# Nanobody against a Polyangiaceae antibiotic biosynthesis monooxygenase: mutation rounds

The surface that the binder covers is helical and chemically mixed. Greasy side chains sit beside one positive charge and two negative ones, and one stretch has only very small residues. The target is an antibiotic biosynthesis monooxygenase from a Polyangiaceae bacterium, and the binder is a single-domain nanobody (VHH). The structures and binding outcomes on this page all come from a structure prediction model, not from experiments.

Target sequence: MIEIQVVAKFAIKDGNLDEFKRVANEAMAIVREKEAGTLAYDWYFDDENTTCVVIQRYSSPAALLHHIRHVSGHLAELSKLASRSIEVYGIIPPELAEIIAPFGAKIFVPQLWLERQAV

Starting nanobody sequence: QVQLVESGGGSAQPGGSLRLSCAVSGSIFDVVLRGWFRQAPGKQRELVARIWSDNGFKNYADSVKGRFTISRDNGWNTVYLQSNSLKPEDSAVYYCNVYASPSEDEPLGHYWGQGTQVTVSS

Structure prediction before any mutation:
Amino acid sequence: MIEIQVVAKFAIKDGNLDEFKRVANEAMAIVREKEAGTLAYDWYFDDENTTCVVIQRYSSPAALLHHIRHVSGHLAELSKLASRSIEVYGIIPPELAEIIAPFGAKIFVPQLWLERQAV
Amino acid sequence: QVQLVESGGGSAQPGGSLRLSCAVSGSIFDVVLRGWFRQAPGKQRELVARIWSDNGFKNYADSVKGRFTISRDNGWNTVYLQSNSLKPEDSAVYYCNVYASPSEDEPLGHYWGQGTQVTVSS
Repeated sequence: MIEIQVVAKFAIKDGNLDEFKRVANEAMAIVREKEAGTLAYDWYFDDENTTCVVIQRYSSPAALLHHIRHVSGHLAELSKLASRSIEVYGIIPPELAEIIAPFGAKIFVPQLWLERQAV
Repeated sequence: QVQLVESGGGSAQPGGSLRLSCAVSGSIFDVVLRGWFRQAPGKQRELVARIWSDNGFKNYADSVKGRFTISRDNGWNTVYLQSNSLKPEDSAVYYCNVYASPSEDEPLGHYWGQGTQVTVSS
């Protein structure tokens, strides 16, 4: 219930694929080195390399904030290279919601979920 | 314990410039954002500019892009707003803000200065 999921979708502008991938790899390197609270950071491309979807999971709202602190500049650079949408799933404190608003995030609050016994 | 004091406000002609300063003092454990907001009479307080403390990335309101520049000194003591090409629509009380944790045991929160008036005449 405190985990935060994020889906970012990018429509990559013509001629920008190589630069897009370079910025993405920089962001991934930061996450691998510094972000124990980023539990998933998975980048998917379609067959034509025109759409990229990033599936993300954070252990808490604080983990999401730490990620943004590291990559706010990278996210801004990606937005010059692609049009984007960002969907955030979870319970987001009002202060964090205000901080992520400039990135165009739409927030979805949980209503129904599946819980299983601990594995 | 976090204290913010704005200065540099005042009157300007259209097309003029003002430099706002915010002295930040007190115990600060972790600062995420430093910024400027403004509030005109009868309007909601709005973001003008902010800088991310970790990497220096900056956000600007669309209404001030290309005209205003946020900066800070190396010691975290002062945040500046260079406000060029001023318009009557920029008239407002300008508030310095930090989003910070004042001590290891305190949560992140917003801290505000008292505000400084900027008036751009026609």

Numbering runs sequentially along each chain, so the nanobody positions do not follow an antibody numbering scheme.

On the target, the greasy part is Leu65, Ile68, Ile99, Pro102 and Phe103. Arg69 carries the positive charge, Glu95 and Glu98 the negative ones, and Ser72, Gly73 and Ala76 form the small-residue stretch. In the starting model, binder Asp30 and Asp54 both form salt bridges with Arg69. Binder Trp52 spans the middle of the site, Phe57 covers the small residues, and Leu33 and Tyr99 pack against Ile99. Each round below mutates the incumbent, the best design so far.

## 1. Asp54→Leu + Phe57→Leu + Tyr99→Val

The Asp54→Leu + Phe57→Leu + Tyr99→Val variant is scored; the predicted verdict is detrimental, and the incumbent stays. In the incumbent, Asp54 (CDR2) pairs with target Arg69, Phe57 (CDR2) lies over Ser72, Gly73 and Ala76, and Tyr99 (CDR3) rests on Glu95 and Ile99. The model finds no reliable placement for the variant, so its new contacts are unknown. A likely factor is that leucine has no charge to offer Arg69, though three changes at once leave the blame shared.

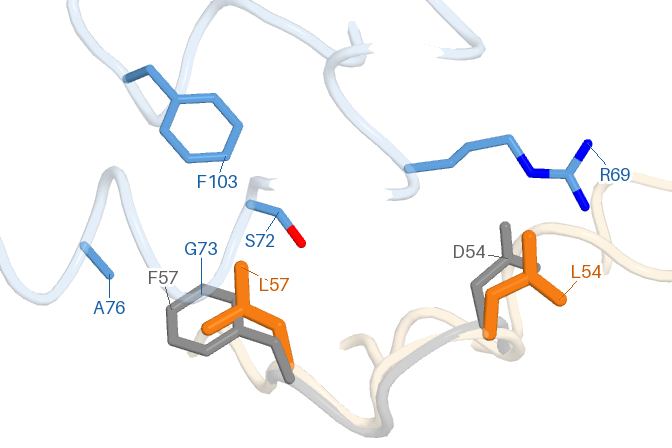
Asp54→Leu and Phe57→Leu laid onto the earlier design's pose, with the old side chains in gray, the new ones in orange and target residues Arg69, Ser72, Gly73, Ala76 and Phe103 in blue. The close-ups each come from a single predicted structure, whose polar contacts are dashed; only those that persist from model to model count as bonds in the text.

## 2. Val32→Ile + Trp52→Phe + Tyr99→Phe

On the matter of Val32→Ile + Trp52→Phe + Tyr99→Phe, predicted binding suffers, and the incumbent stays. Val32 (CDR1) sits against target Arg69, while Trp52 (CDR2) reaches Ile68, Arg69, Ser72, Ile99 and Phe103. All three replacements stay hydrophobic, yet the variant's pose is not trustworthy. Phenylalanine is smaller than tryptophan and lacks tyrosine's hydroxyl, so either aromatic swap may cost something; this round cannot say which.

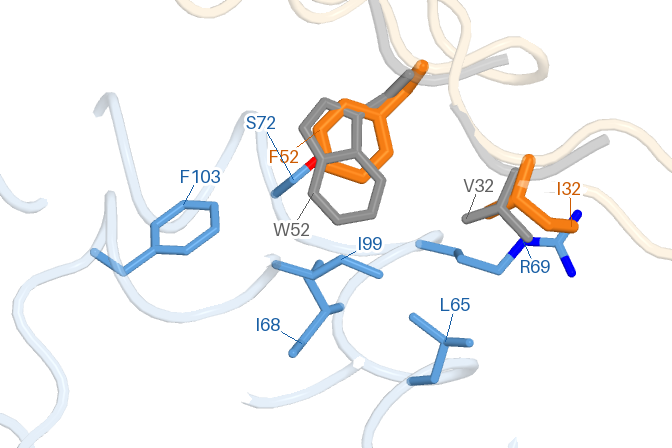
Trp52→Phe and Val32→Ile laid onto the earlier design's pose, near target residues Leu65, Ile68, Arg69, Ser72, Ile99 and Phe103.

## 3. Val31→Ile + Asp54→Lys

In the Val31→Ile + Asp54→Lys variant, the modelled interaction with the target is weakened, so the incumbent is kept. Val31 (CDR1) only grazes target Arg69, whereas Asp54 forms a salt bridge with it. Lysine puts a positive charge where a negative one was, facing another positive charge. That repulsion is the probable problem, although Val31→Ile is not tested separately and no dependable pose emerges.

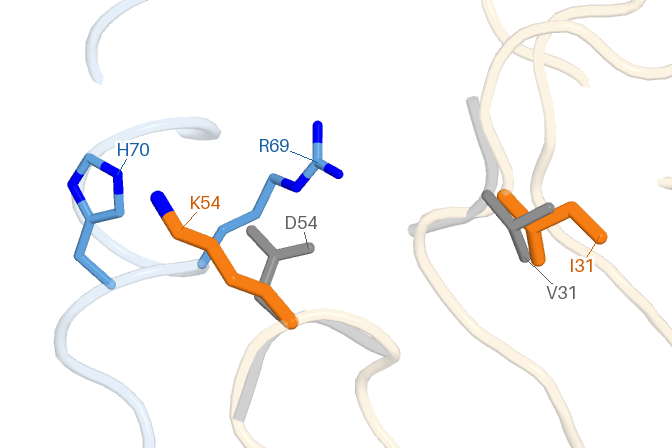
Asp54→Lys and Val31→Ile laid onto the earlier design's pose, near target residues Arg69 and His70.

## 4. Asp30→Thr

Scoring Asp30→Thr suggests poorer binding to the target, and the incumbent remains in place. Asp30 (CDR1) makes the second salt bridge to target Arg69. Threonine is polar but uncharged, so it cannot replace that bridge, which is the likeliest reason for the drop. This is a single mutation, so the predicted loss belongs to position 30 alone, even though the variant's own contacts are not resolved.

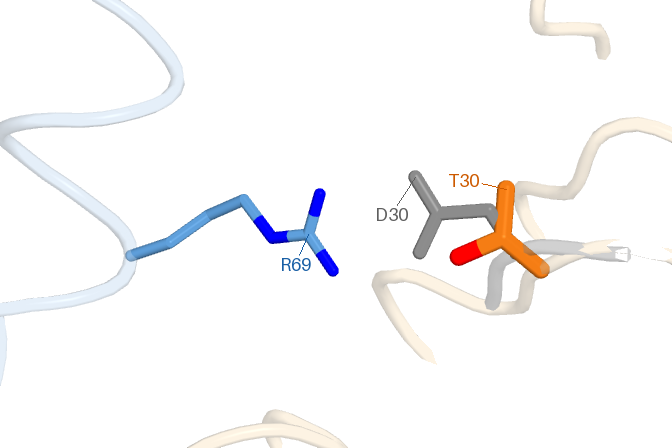
Asp30→Thr laid onto the earlier design's pose, near target residue Arg69.

## 5. Val32→Ser + Leu33→Val + Tyr99→Trp

The Val32→Ser + Leu33→Val + Tyr99→Trp variant is scored; the expected verdict is detrimental, and the incumbent holds. Val32 packs on target Arg69, Leu33 (CDR1) on Ile99, and Tyr99 on Glu95 and Ile99. Serine and valine both offer less greasy surface than the residues they replace, which may thin the packing. Tryptophan keeps an aromatic ring at position 99, but any benefit is hidden by its companions and by an uncertain pose.

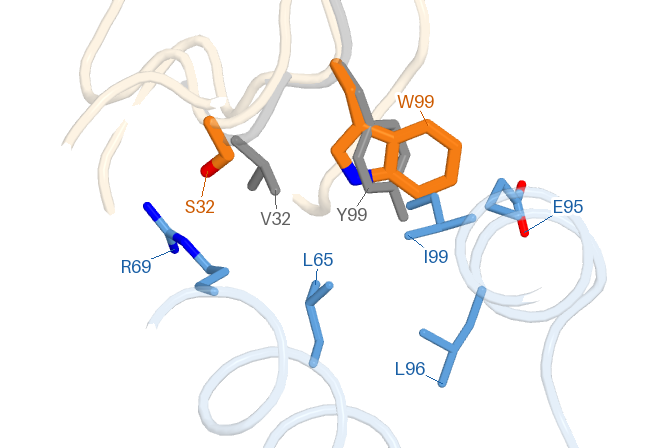
Tyr99→Trp and Val32→Ser laid onto the earlier design's pose, near target residues Leu65, Arg69, Glu95, Leu96 and Ile99.

## 6. Val31→Trp + Arg50→His + Asn55→Ala

On the matter of Val31→Trp + Arg50→His + Asn55→Ala, computed binding suffers, and the incumbent stays. Asn55 (CDR2) has the most to lose: its side chain hydrogen-bonds to the backbone of target Arg69 and also to Ser72. Alanine's methyl group can do neither, a plausible cause of the decline. Val31 and Arg50 (CDR2) make only glancing contacts here, and the model gives no firm view of their replacements.

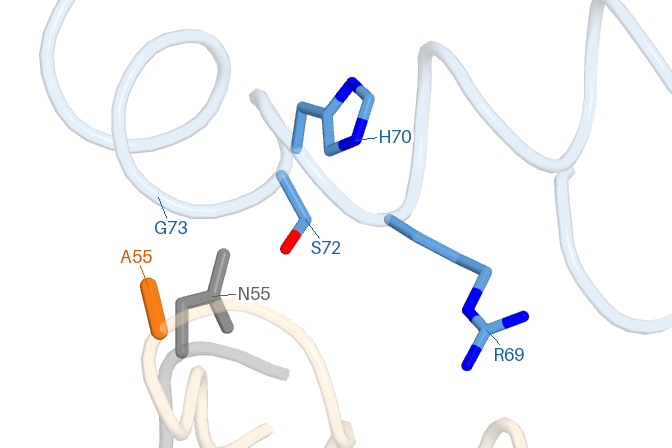
Asn55→Ala laid onto the earlier design's pose, near target residues Arg69, His70, Ser72 and Gly73.

## 7. Val31→Leu + Trp52→Phe + Tyr99→Phe

In the Val31→Leu + Trp52→Phe + Tyr99→Phe variant, the predicted interaction with the target is weakened, and the incumbent is unchanged. Trp52 and Tyr99 are the established contacts, on the central greasy patch and on target Glu95 and Ile99; Val31 has little contact to begin with. As in round 2, both aromatic residues become phenylalanine together. Lost ring size or the lost hydroxyl could matter, but the unresolved pose does not separate them.

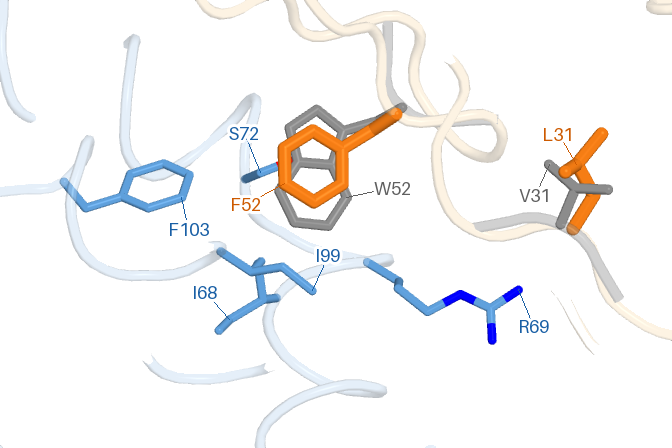
Trp52→Phe and Val31→Leu, near target residues Ile68, Arg69, Ser72, Ile99 and Phe103.

## 8. Phe57→Tyr

Scoring Phe57→Tyr suggests better binding to the target, so this variant becomes the incumbent. Tyr57 keeps its predecessor's modelled packing on target Ser72, Gly73 and Ala76 and adds contact with Phe103. Tyrosine keeps the flat aromatic ring and adds a hydroxyl, so the extra reach is a reasonable explanation. With nothing else mutated, the predicted gain can be assigned to position 57.

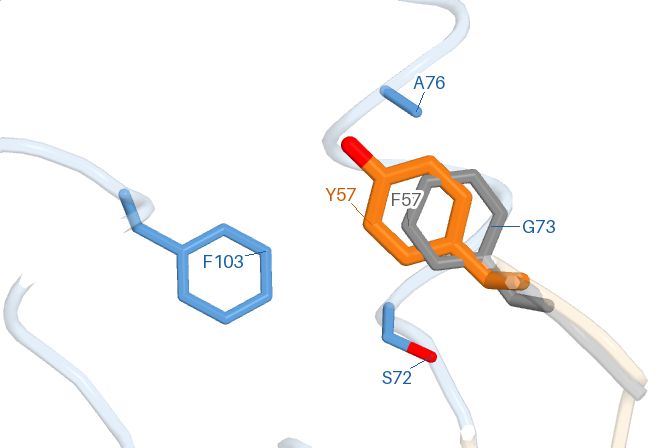
Phe57→Tyr, near target residues Ser72, Gly73, Ala76 and Phe103.

## 9. Leu33→Tyr + Tyr57→Asn + Tyr99→Phe

The Leu33→Tyr + Tyr57→Asn + Tyr99→Phe variant is scored; the predicted verdict is strongly detrimental, and the incumbent stays. Leu33 and Tyr99 both pack on target Ile99, and Tyr57 covers Ser72, Gly73, Ala76 and Phe103. Asparagine is small and has no ring, so it probably gives up much of that cover. The other two mutations may contribute, and the model offers no credible pose to divide the loss.

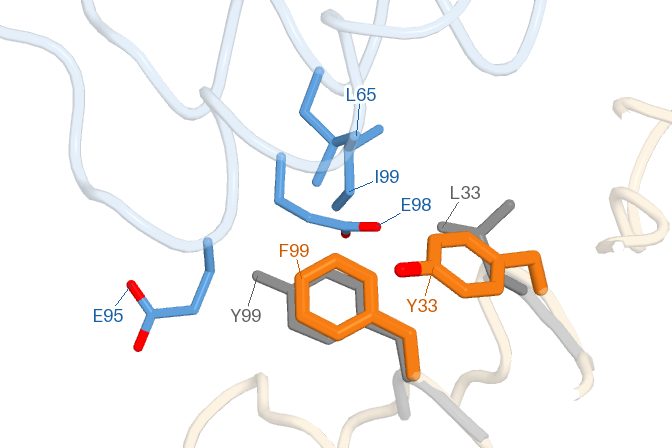
Tyr99→Phe and Leu33→Tyr laid onto the earlier design's pose, near target residues Leu65, Glu95, Glu98 and Ile99.

## 10. Val32→Ile + Tyr99→Phe

On the matter of Val32→Ile + Tyr99→Phe, modelled binding suffers, and the incumbent is retained. This time the contacts are resolved, and they look richer: Ile32 touches target Leu65 as well as Arg69, and Phe99 touches Leu65, Glu95 and Ile99. Elsewhere, binder Arg50 loses its salt bridge with Glu98. That lost charge pairing may outweigh the added packing, but the contacts do not settle the matter.

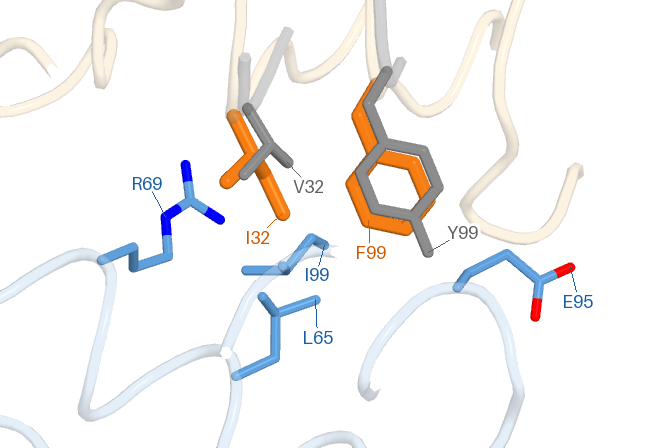
Tyr99→Phe and Val32→Ile, near target residues Leu65, Arg69, Glu95 and Ile99.

## 11. Asp54→Glu + Tyr57→Ser + Asn59→Gln

In the Asp54→Glu + Tyr57→Ser + Asn59→Gln variant, the predicted interaction with the target is greatly weakened, and the incumbent stands. Asp54 pairs with target Arg69, Tyr57 covers the small-residue stretch and Phe103, and Asn59 (CDR2) packs on Pro102. Glutamate keeps the negative charge, so charge alone does not explain the result. Serine's loss of the whole aromatic ring is the more obvious suspect, though no reliable pose confirms it.

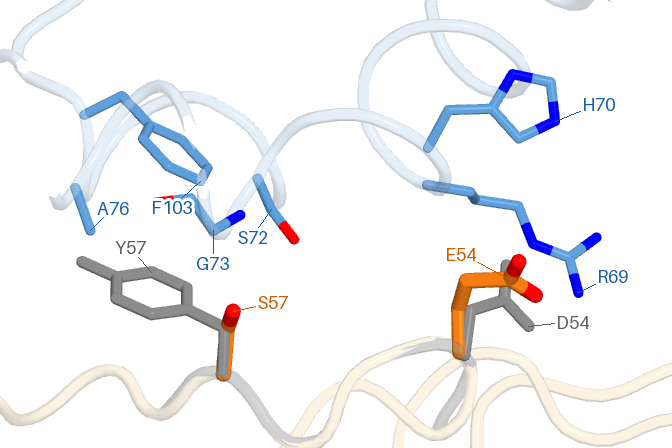
Tyr57→Ser and Asp54→Glu laid onto the earlier design's pose, near target residues Arg69, His70, Ser72, Gly73, Ala76 and Phe103.

## 12. Leu33→Pro + Tyr99→Leu

Scoring Leu33→Pro + Tyr99→Leu suggests far poorer binding to the target, and the incumbent remains. Both original side chains pack on target Ile99, from CDR1 and CDR3 respectively. Both replacements are still hydrophobic, so greasiness alone is evidently not enough. Proline's rigidity may disturb CDR1, but the losses at the two positions cannot be told apart, and the new contacts are unresolved.

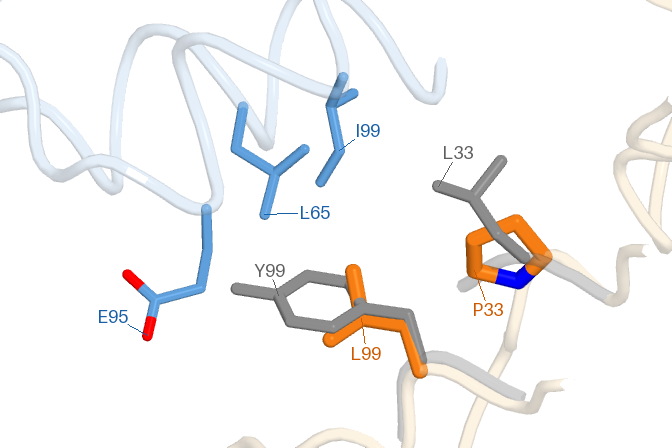
Tyr99→Leu and Leu33→Pro laid onto the earlier design's pose, near target residues Leu65, Glu95 and Ile99.

## 13. Val32→Ile + Trp52→Phe + Tyr99→Phe

The Val32→Ile + Trp52→Phe + Tyr99→Phe variant is scored; the computed verdict is strongly detrimental, and the incumbent stays. This is the round 2 combination, now built on Tyr57. Trp52 here also reaches target Leu65, alongside Ile68, Arg69, Ser72, Ile99 and Phe103. Phenylalanine's smaller ring may cover less of this patch, but the three changes remain entangled and their contacts uncertain.

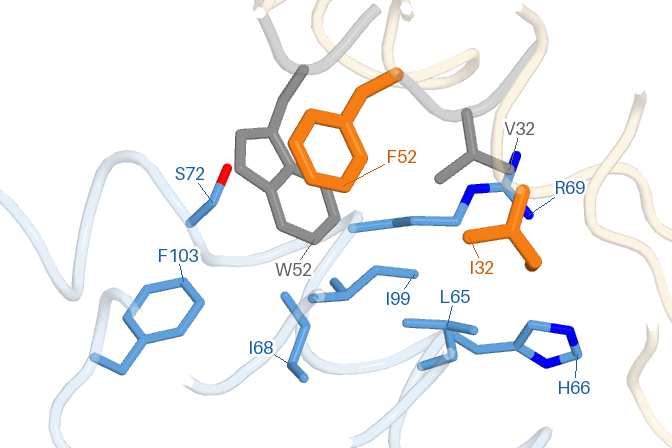
Trp52→Phe and Val32→Ile, near target residues Leu65, His66, Ile68, Arg69, Ser72, Ile99 and Phe103.

## 14. Val32→Ile + His110→Arg

On the matter of Val32→Ile + His110→Arg, predicted binding improves, and the variant becomes the incumbent. Ile32 packs on target Leu65 as well as Arg69. At position 110 (CDR3), histidine barely meets Glu95, while arginine forms a salt bridge with Glu98, a natural match of opposite charges. Arg50 gives up its own bridge to Glu98 and hydrogen-bonds to the backbone of Ile99 instead. Trp52 loses Leu65 and Tyr57 loses Phe103, so the gain comes with trade-offs, and the two mutations share the credit.

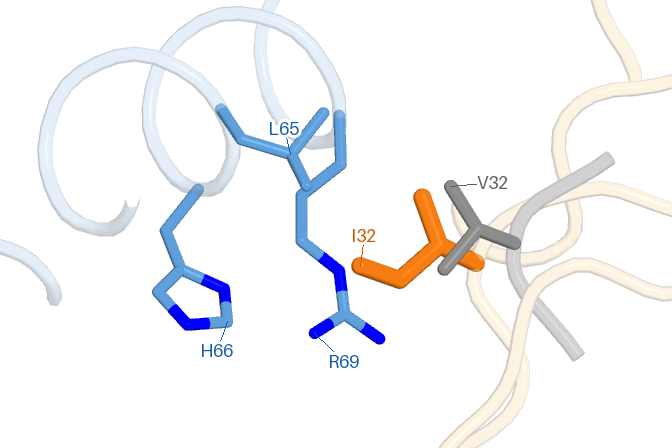
Val32→Ile, near target residues Leu65, His66 and Arg69.

## 15. Val31→Leu + Ile32→Gln + Gly109→Ser

In the Val31→Leu + Ile32→Gln + Gly109→Ser variant, the modelled interaction with the target is greatly weakened, and the incumbent is kept. Ile32 packs on target Leu65 and Arg69; Val31 touches Arg69 lightly, and Gly109 (CDR3) has no steady contact. Glutamine is polar and suits greasy Leu65 poorly, which probably hurts. No convincing pose is available to exclude a role for the other two.

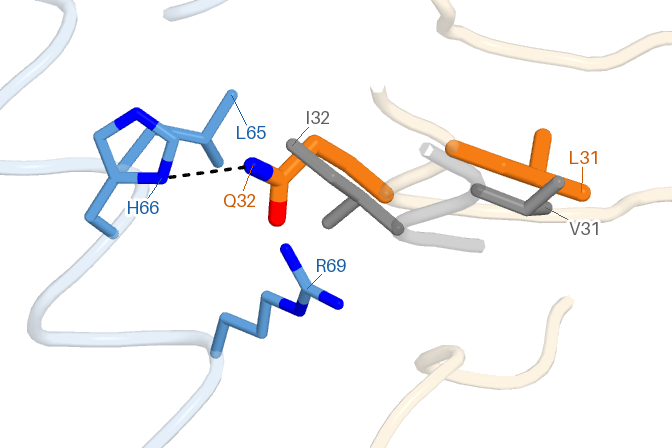
Ile32→Gln and Val31→Leu, near target residues Leu65, His66 and Arg69.

## 16. Trp52→Phe + Ser53→Val + Gly109→Thr

Scoring Trp52→Phe + Ser53→Val + Gly109→Thr suggests better binding to the target, and the variant becomes the incumbent. Phe52 keeps Ile68, Arg69, Ser72 and Phe103 but loses Ile99, consistent with its smaller ring. Val53 (CDR2) has no steady contact, and Thr109 only brushes Glu95. Elsewhere, the Val31 backbone hydrogen-bonds to target Arg69, the Asn55 side chain to the backbone of His70, and Tyr57 regains Phe103. These gains may offset the lost packing, but no single mutation earns the credit.

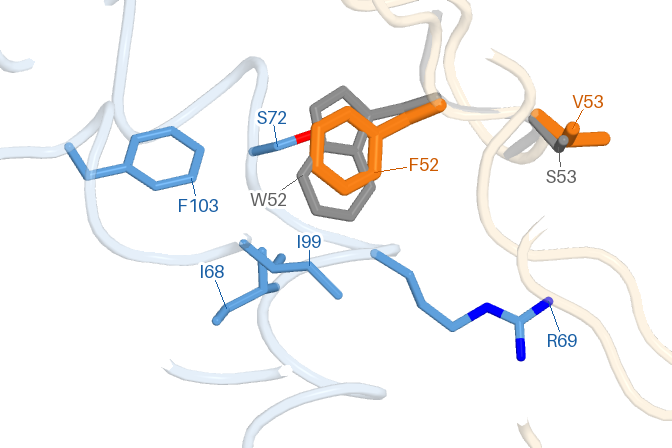
Trp52→Phe and Ser53→Val, near target residues Ile68, Arg69, Ser72, Ile99 and Phe103.

## 17. Asn59→Asp + Asp105→Gly + Leu108→Val

The Asn59→Asp + Asp105→Gly + Leu108→Val variant is scored; the predicted verdict is beneficial, and it becomes the incumbent. Val108 (CDR3) packs on target Leu65, which Leu108 barely touched. Asp59 still only skims Pro102, and position 105 (CDR3) has no steady contact before or after. Tyr99 gains packing and a hydrogen bond with Glu98, and framework Leu47 gains Pro102. Against that, the newer hydrogen bonds from Val31 and Asn55 disappear, as does Phe52's packing on Arg69. The added CDR3 contacts plausibly tip the balance, with the credit shared.

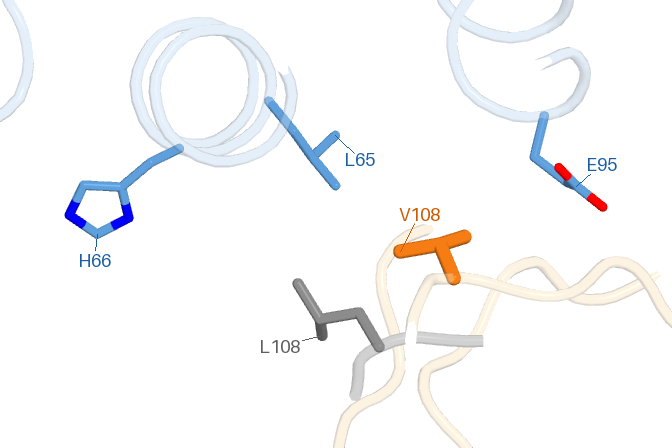
Leu108→Val, near target residues Leu65, His66 and Glu95.

## 18. Asp30→Lys + Val31→Ile + Lys58→Arg

On the matter of Asp30→Lys + Val31→Ile + Lys58→Arg, expected binding suffers badly, and the incumbent stays. Asp30 forms a salt bridge with target Arg69; lysine reverses the charge and likely repels it. Val31 makes slight contact with Arg69, and Lys58 (CDR2) has no steady contact, so both look like lesser factors, though the unresolved pose cannot rule them out.

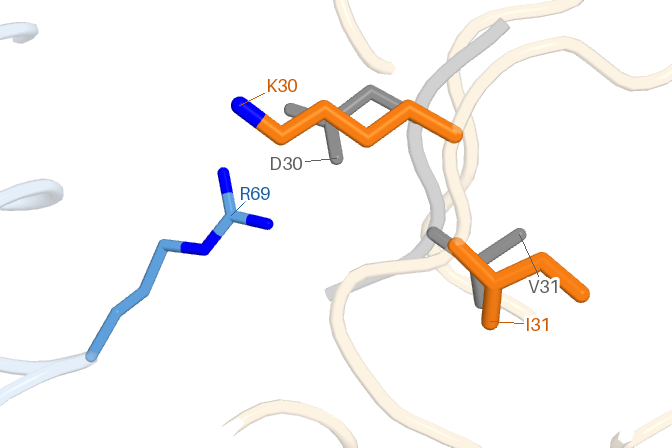
Asp30→Lys and Val31→Ile laid onto the earlier design's pose, near target residue Arg69.

## The final design

The round 17 variant is the best design overall, predicted to bind far better than the starting nanobody, with a confidently modelled interface.

Final nanobody sequence: QVQLVESGGGSAQPGGSLRLSCAVSGSIFDVILRGWFRQAPGKQRELVARIFVDNGYKDYADSVKGRFTISRDNGWNTVYLQSNSLKPEDSAVYYCNVYASPSEGEPVTRYWGQGTQVTVSS

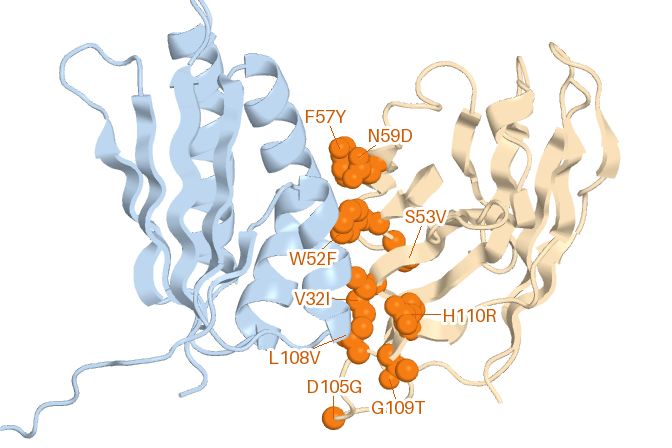
The whole final complex, with the target in pale blue, the binder in pale orange and the side chains that differ from the start as orange spheres.

## What this target wants from a binder

The predictions favor negative charge facing target Arg69. Asp30 has the clearest support, because threonine alone lowers the prediction. Asp54 is also best kept: leucine, lysine and even glutamate appear only in losing variants, though always with other mutations.

Over Ser72, Gly73 and Ala76, position 57 favors an aromatic side chain. Tyrosine beats phenylalanine in a clean comparison, while leucine, asparagine and serine all appear in losing combinations. Next to it, Asn55 is worth keeping for its side-chain hydrogen bonds to Arg69's backbone and to Ser72; alanine has been tried only in company.

For the greasy patch, the predictions favor hydrophobic residues at positions 32, 33 and 52. Isoleucine at 32 reaches Leu65 and belongs to a winning pair, whereas serine and glutamine occur in losing sets. Leu33 outlasts valine, tyrosine and proline, none tested alone. Position 52 accepts phenylalanine in one winning combination, but three others containing it lose, each also carrying Tyr99→Phe.

Tyr99 is best left alone: every variant that replaces it loses, though never as a single mutation. Near Glu98, arginine at position 110 offers a fitting charge, and valine at 108 adds contact with Leu65; both arrive with companions, so their separate worth is unproven.

The things to avoid are positive charge facing Arg69, small or polar replacements for Tyr57, and polar residues against Leu65.